The surface of the CRISPR-associated endoribonuclease Cas2 covered here consists of an exposed strand edge, the sheet face beside it, and the helices and loops around them. A 94-residue minibinder lays one of its own strands along that edge and rests a helix against the sheet. Nothing was measured in a lab: the structures come from a prediction model, and so does the verdict on each mutation.

Target sequence: MMSGLNVYIVSYDISDQKRLYAVHKTMKGYGDPLHYSVFRCHLSSKGKVELVAALTNIIKHDDDRVMIIHLGPLRGEADRRIEYLGVHPKVNNQSAIIL

Starting binder: EKRKKKISISIRAIPLKKGISLYVANVTIKDKKTGETETFVFEMLLGSSDDKAVNFLLFAAMLFLLFTVDFSEEDLEEFARQFRRAFRRARARQ

The two are predicted to dock like this:
């Protein structure tokens, strides 16, 4: 069990191309893309705080927006909610590797 | 379509740096038929003056909930009303 990890979906709306690229690059260090501006992240509480701080340093107030959806602990209700959104591939790849 | 859910929403704002706040929405949904309860947390990084943000947040939250919870049309309308009210209140307290 990956104790202390939660699943987050992070979606963002960034109006400037340079900031958009920087946000995307940052997100690739924290999770896996579902779309260019939508990521699935497995983060501890500390990791989530670090992500928020990193994004806050990039985005411009009143121009940019980030939504973070907390799905719950890894291997719990979050797995069911991920399935309903049709976001299977990256979880399945990790599970398949463990076989 | 009758309302199937009892919806409760609270939103608080945490000021951060550079005119940005973290809004934390706690959404509790109770199924009226079964009594079962689910809680969802939506966190939103926004400018403290961003008046257009509520539409982005509401659309994203509604889309997620529509695929996760069996909302009727009346449930969605009630969610939207409560979400906008909670957001307005959180913003006014800043």
């Amino acid at each position: 069990m990956m104790s202390g990890l939660n699943v987050y979906i992070v979606s963002y709306d960034i109006s400037d191309q340079k900031r958009l690229y920087a946000v995307h690059k940052t997100m690739k260090g924290y999770g896996d893309p579902l779309h260019y501006s939508v990521f699935r992240c497995h983060l501890s509480s500390k990791g989530k705080v670090e992500l928020v701080a990193a994004l806050t340093n990039i985005i411009k107030h009143d121009d940019d927006r980030v939504m973070i959806i907390h799905l719950g602990p890894l291997r719990g209700e979050a797995d069911r909610r991920i399935e309903y959104l049709g976001v299977h591939p990256k979880v399945n790849n990790q599970s398949a590797i463990i076989l | 379509e009758k309302r199937k859910k009892k919806i409760s929403i609270s939103i608080r704002a945490i000021p951060l740096k550079k005119g940005i706040s973290l809004y934390v929405a706690n959404v509790t949904i109770k199924d009226k038929k079964t009594g079962e309860t689910e809680t969802f947390v939506f966190e939103m990084l926004l400018g403290s003056s961003d008046d257009k943000a509520v539409n982005f947040l509401l659309f994203a939250a509604m889309l997620f909930l529509l695929f996760t919870v069996d909302f009727s049309e009346e449930d969605l309308e009630e969610f939207a009303r409560q979400f906008r009210r909670a957001f307005r209140r959180a913003r006014a307290r800043q």

Initially, binder residues 41, 43 and 45 form backbone hydrogen bonds with the target's His70, Ile68 and Val66, while several hydrophobic binder side chains gather around the target's Met67. Each variant is built on, and compared with, the best design so far, called the incumbent. Mutations always refer to the binder.

Will Phe40Trp + Ala60Asn let the binder engage the target more strongly? Yes, the prediction is stronger binding, and this becomes the incumbent. On the pairing strand, Phe40 only grazed the target's Arg81, whereas the larger tryptophan lies against Ile69, Leu71 and Arg81. In the helix, Asn60 keeps alanine's contact with the target's Met67 and adds a hydrogen bond to Ser11. Either could account for the gain.

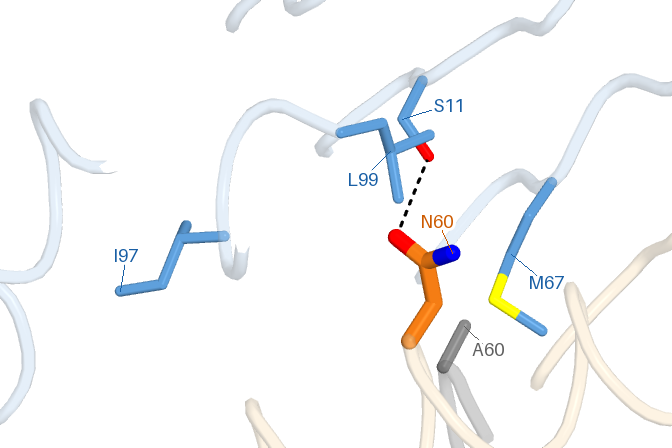
Ala60Asn near the target's Ser11 and Met67, with the old side chain in gray, the new one in orange and target residues in blue. Only one of the repeated predictions is pictured each time, with dashes for its possible hydrogen bonds; the text follows the consensus of the predictions, so the two can differ.

Should Phe56Trp go into the affinity-maturation round? Yes; it seems to boost predicted binding, and it is kept. This helix position already touched the target's Tyr12, Asp13 and Arg65, and tryptophan extends to Ser11 and Met67. Its broader ring probably covers the patch better, even though Asn60 loses its hydrogen bond.

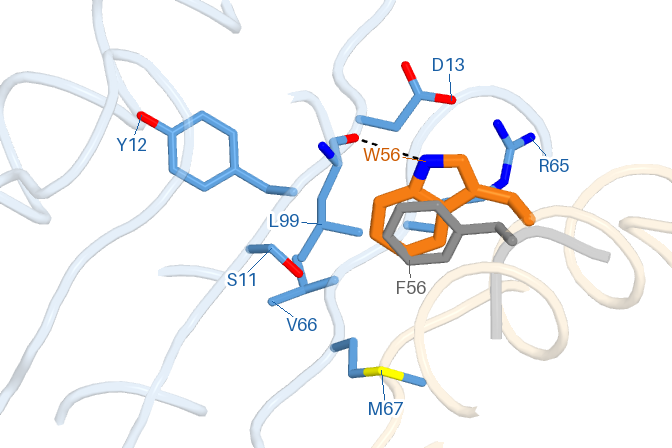
Phe56Trp with the target's Ser11, Tyr12, Asp13, Arg65 and Met67.

Does Ile20Leu help or hurt? It helps in the model and joins the incumbent. Both side chains, on the binder's second strand, nestle against the target's Thr56, Ile59 and His61. Leucine branches farther from the backbone and may fit better, but the contacts do not explain the gain.

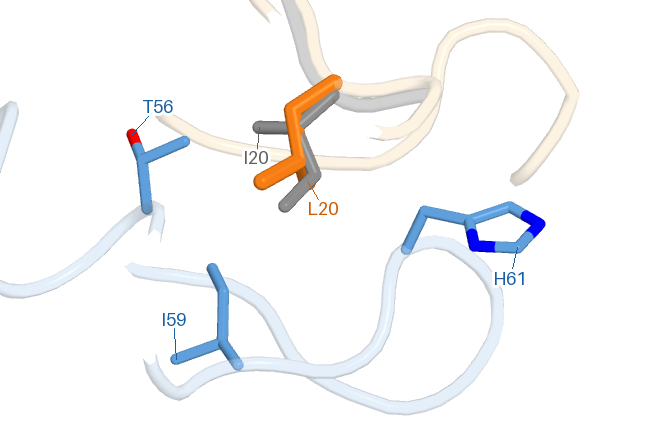
Ile20Leu beside the target's Thr56, Ile59 and His61.

Will Met44Trp + Leu45Ile + Ala61Ile tighten the binder's grip? No, predicted binding is far weaker, so the incumbent stays. On the pairing strand, Met44 lay against the target's Met67, which tryptophan hardly reaches. Ile45 keeps its backbone bond to Val66, and Ile61 in the helix still touches Met67, but the binder's Trp56 loses Ser11 and Tyr12. Extra bulk may disrupt this cluster, though no single mutation can be blamed.

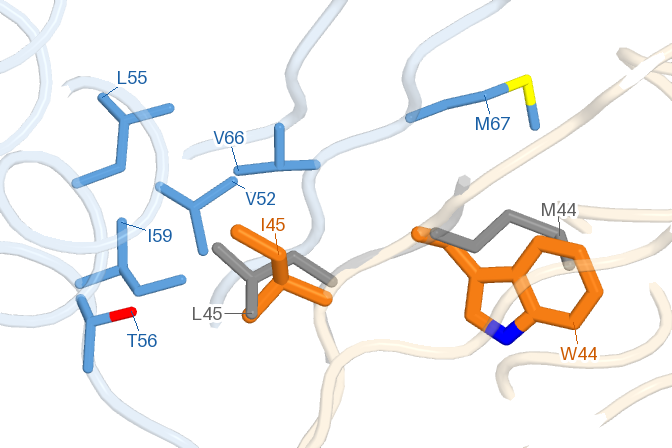
Leu45Ile and Met44Trp with the target's Val52, Ile59, Val66 and Met67.

Should Val41Glu + Glu43Asp + Phe59Lys go into affinity maturation? They are optional; computed binding seems unaffected, and the incumbent stands. Both strand positions retain their backbone bonds, and Asp43 preserves the salt bridge to the target's Lys48. In the helix, lysine gives up Phe59's contact with the target's Leu99.

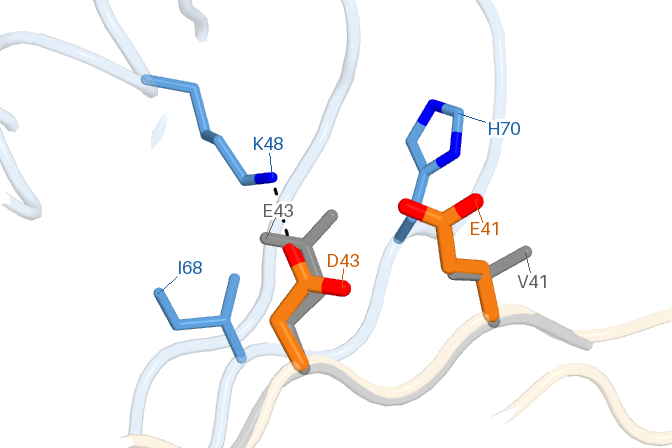
Glu43Asp and Val41Glu alongside the target's Lys48, Ile68 and His70.

Does Leu20Asn + Thr68Met help or hurt? It hurts predicted binding badly and is dropped. Asn20 touches the same target residues as leucine, while Met68 in the helix adds Arg81 to threonine's contacts with Tyr84 and Leu85. Placing a polar amide against the target's Ile59 may be costly, but the mutations are not separated. The binder's Glu38 and Asp50 also lose their salt bridges to Arg81 and Arg65.

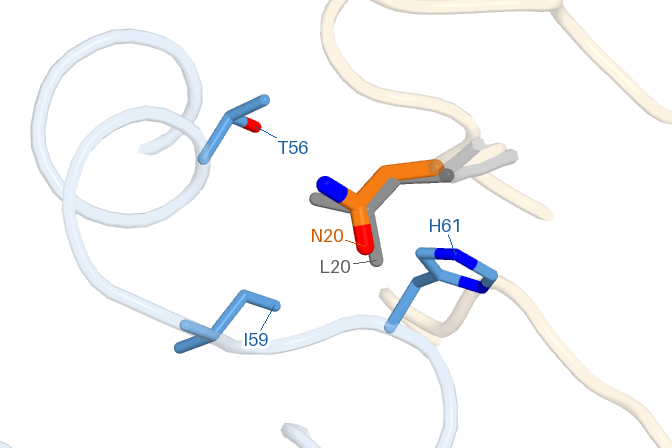
Leu20Asn with the target's Thr56, Ile59 and His61.

Will Glu43Tyr make the binder hold on more strongly? No, about as strongly in the model, so it is not adopted. Tyrosine gives up the salt bridge to the target's Lys48 but rests against Lys48 and Ile68, with the backbone bond intact. The charge pair appears replaceable.

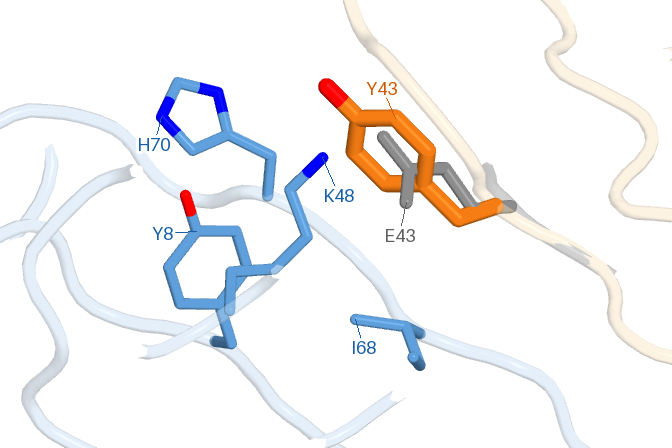
Glu43Tyr among the target's Tyr8, Lys48, Ile68 and His70.

Should Glu43Ile go forward for maturation? No; it seems to undermine predicted binding severely. Isoleucine keeps the backbone bond and touches the target's Ile68, but leaves Lys48 altogether. Since tyrosine was tolerated, the missing charge alone is an unlikely cause. Losing all contact with Lys48 may matter, as may the accompanying break between the binder's Asp50 and the target's Arg65.

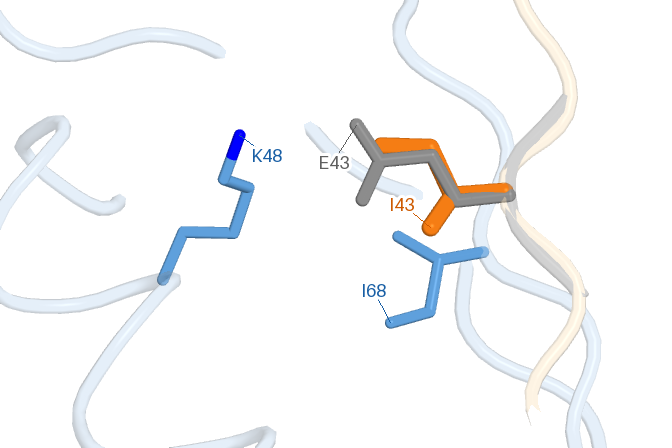
Glu43Ile next to the target's Lys48 and Ile68.

Does Met44Ile + Asp50Glu help or hurt? It hurts, with a large predicted loss, and the incumbent remains. Ile44 scarcely reaches the target's Met67, where methionine sat snugly. In the loop, Glu50 keeps the Arg65 salt bridge and gains a backbone hydrogen bond to the target's Asp62, but also brings its negative charge close to that aspartate. Either change could be responsible.

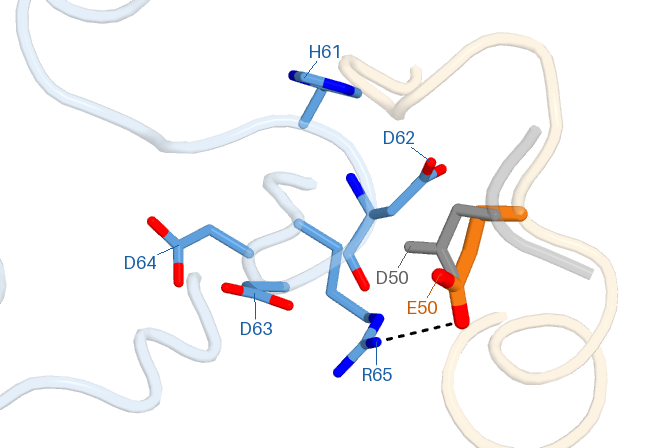
Asp50Glu near the target's Asp62 and Arg65.

Will Leu20Thr strengthen engagement? No, modelled binding is much weaker, and leucine stays. Threonine still touches the target's Thr56 but loses Ile59 and His61. Together with the earlier substitutions, this suggests the site prefers a hydrophobic side chain long enough to span it.

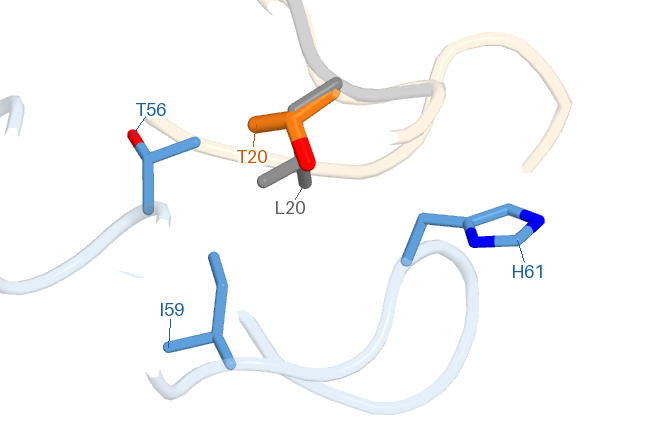
Leu20Thr facing the target's Thr56, Ile59 and His61.

Should Val41Glu + Glu43Asp + Leu63Lys enter the maturation round? Yes; the set seems to improve predicted binding and becomes the incumbent. The strand's backbone bonds persist, and Asp43 pairs with the target's Lys48 while also touching Ile68. In the helix, position 63 moves from the target's Ala96 to Leu99, presumably using lysine's hydrocarbon stem. The same strand mutations were neutral alongside Phe59Lys, so the difference may lie in adding Lys63, keeping Phe59, or both.

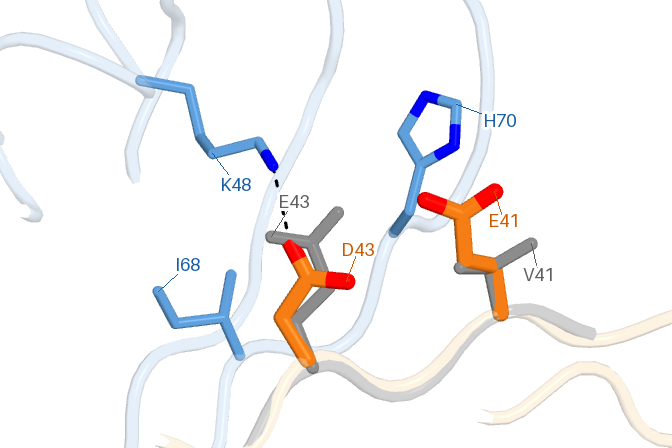
Glu43Asp and Val41Glu with the target's Lys48, Ile68 and His70.

Does Phe64Ile help or hurt? Neither, by the prediction, so phenylalanine is retained. This helix residue touched the target's Ile9, Ile69, Leu85 and Leu99, and isoleucine keeps only Ile69 and Leu85. A smaller hydrophobic group apparently suffices.

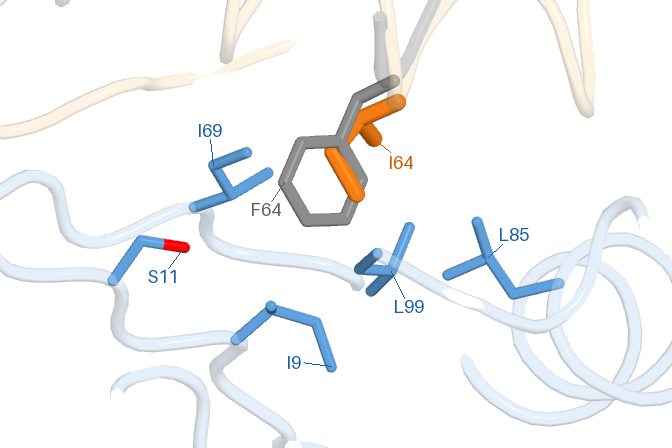
Phe64Ile among the target's Ile9, Ile69, Leu85 and Leu99.

Will Gly47Glu give a firmer hold on the target? No, a far weaker one is predicted, and glycine stays. At the end of the pairing strand, Gly47 forms a backbone hydrogen bond with the backbone of the target's His61. Glutamate still touches and hydrogen-bonds to His61, but the backbone pairing disappears and its charge approaches Asp62. Both effects plausibly contribute.

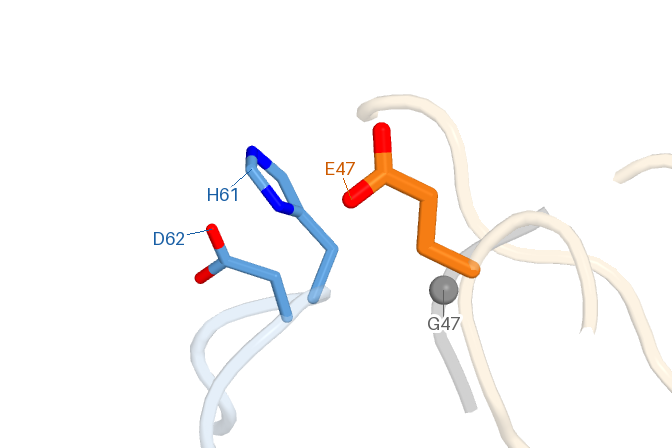
Gly47Glu beside the target's His61 and Asp62.

Should Gly47Ala + Asn60His be included in maturation? No; the pair seems to weaken predicted binding greatly. Even alanine loses the backbone bond to the target's His61, while position 60 makes only glancing contacts before and after. The Asp50 salt bridge to the target's Arg65 also breaks. Histidine's share is unknown, but both replacements of Gly47 fit the idea that this spot needs glycine's small size or flexibility.

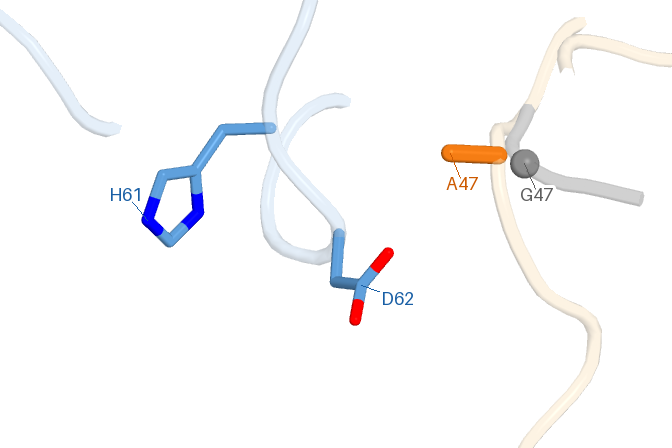
Gly47Ala near the target's His61 and Asp62.

Does Met44Ile alone help or hurt? It hurts markedly in the model and is discarded, so it could explain the earlier loss alongside Asp50Glu. This time isoleucine does contact the target's Met67, yet the binder's Asp50 again parts from Arg65. Methionine's flexible, unbranched chain may suit the cluster best, though the local contacts do not show why.

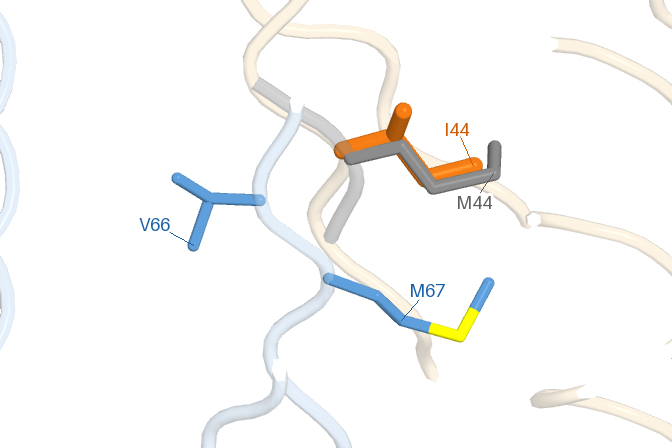
Met44Ile against the target's Val66 and Met67.

Will Leu57Glu let the binder engage more strongly? No, predicted binding falls sharply, and the incumbent holds. This helix position still touches the target's Met67, but the binder shifts and its Phe67 loses the target's Leu99. A carboxylate is probably unwelcome in such a greasy cluster.

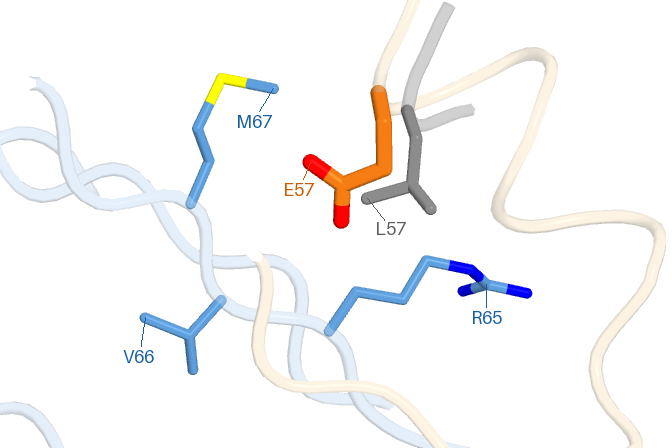
Leu57Glu with the target's Arg65, Val66 and Met67.

Should Glu38Arg + Ala53His + Phe64His go into the maturation round? No; they seem to undermine computed binding heavily and are left out. Reversing the charge at strand position 38 removes salt bridges to the target's Arg80 and Arg81. In the helix, His53 adds a hydrogen bond to Arg65, while His64 keeps the same contacts as the tolerated isoleucine but is more polar. The binder shifts, and its Trp40 loses Ile69 and Arg81. Charge reversal and buried polarity are both suspects.

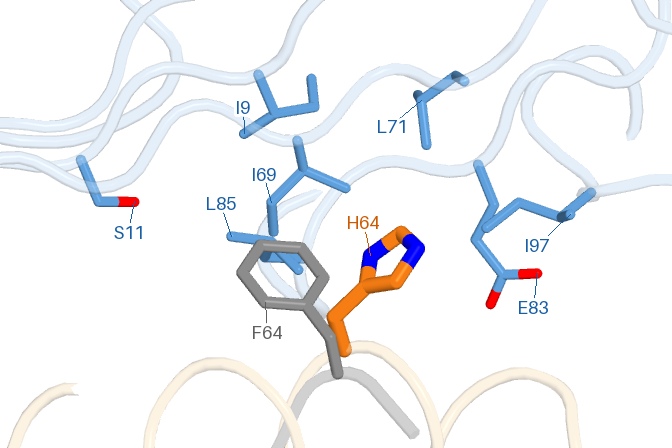
Phe64His among the target's Ile9, Ile69, Leu71 and Leu85.

The best design overall carries Ile20Leu + Phe40Trp + Val41Glu + Glu43Asp + Phe56Trp + Ala60Asn + Leu63Lys. It is predicted to bind far better than the starting design, with a confidently modelled interface.

Final binder: EKRKKKISISIRAIPLKKGLSLYVANVTIKDKKTGETETWEFDMLLGSSDDKAVNWLLFNAMKFLLFTVDFSEEDLEEFARQFRRAFRRARARQ

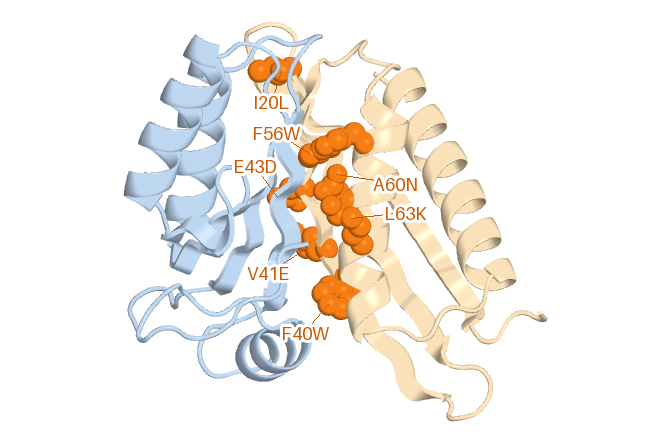
The final complex, with the target in pale blue, the binder in pale orange and side chains that differ from the start as orange spheres.

For this target, the predictions favor a binder strand whose backbone pairs with His70, Ile68, Val66 and His61, with glycine at binder position 47. Around the target's Met67, they favor the binder's flexible Met44, hydrophobic Leu57 and broad Trp56. Leucine does best at binder position 20, and either phenylalanine or isoleucine serves at 64. Trp40 and Lys63 belong to improved combinations, though neither was tested alone.

Around that core, the best model places the binder's Glu38 by the target's Arg80 and Arg81, and Asp50 by Arg65, a salt bridge lost in several much weaker variants. Binder position 43 accepts an acid or tyrosine in contact with the target's Lys48. The predictions argue against isoleucine at 43 or 44, short polar residues at 20, any side chain at 47, and charge inside the cluster around the target's Met67.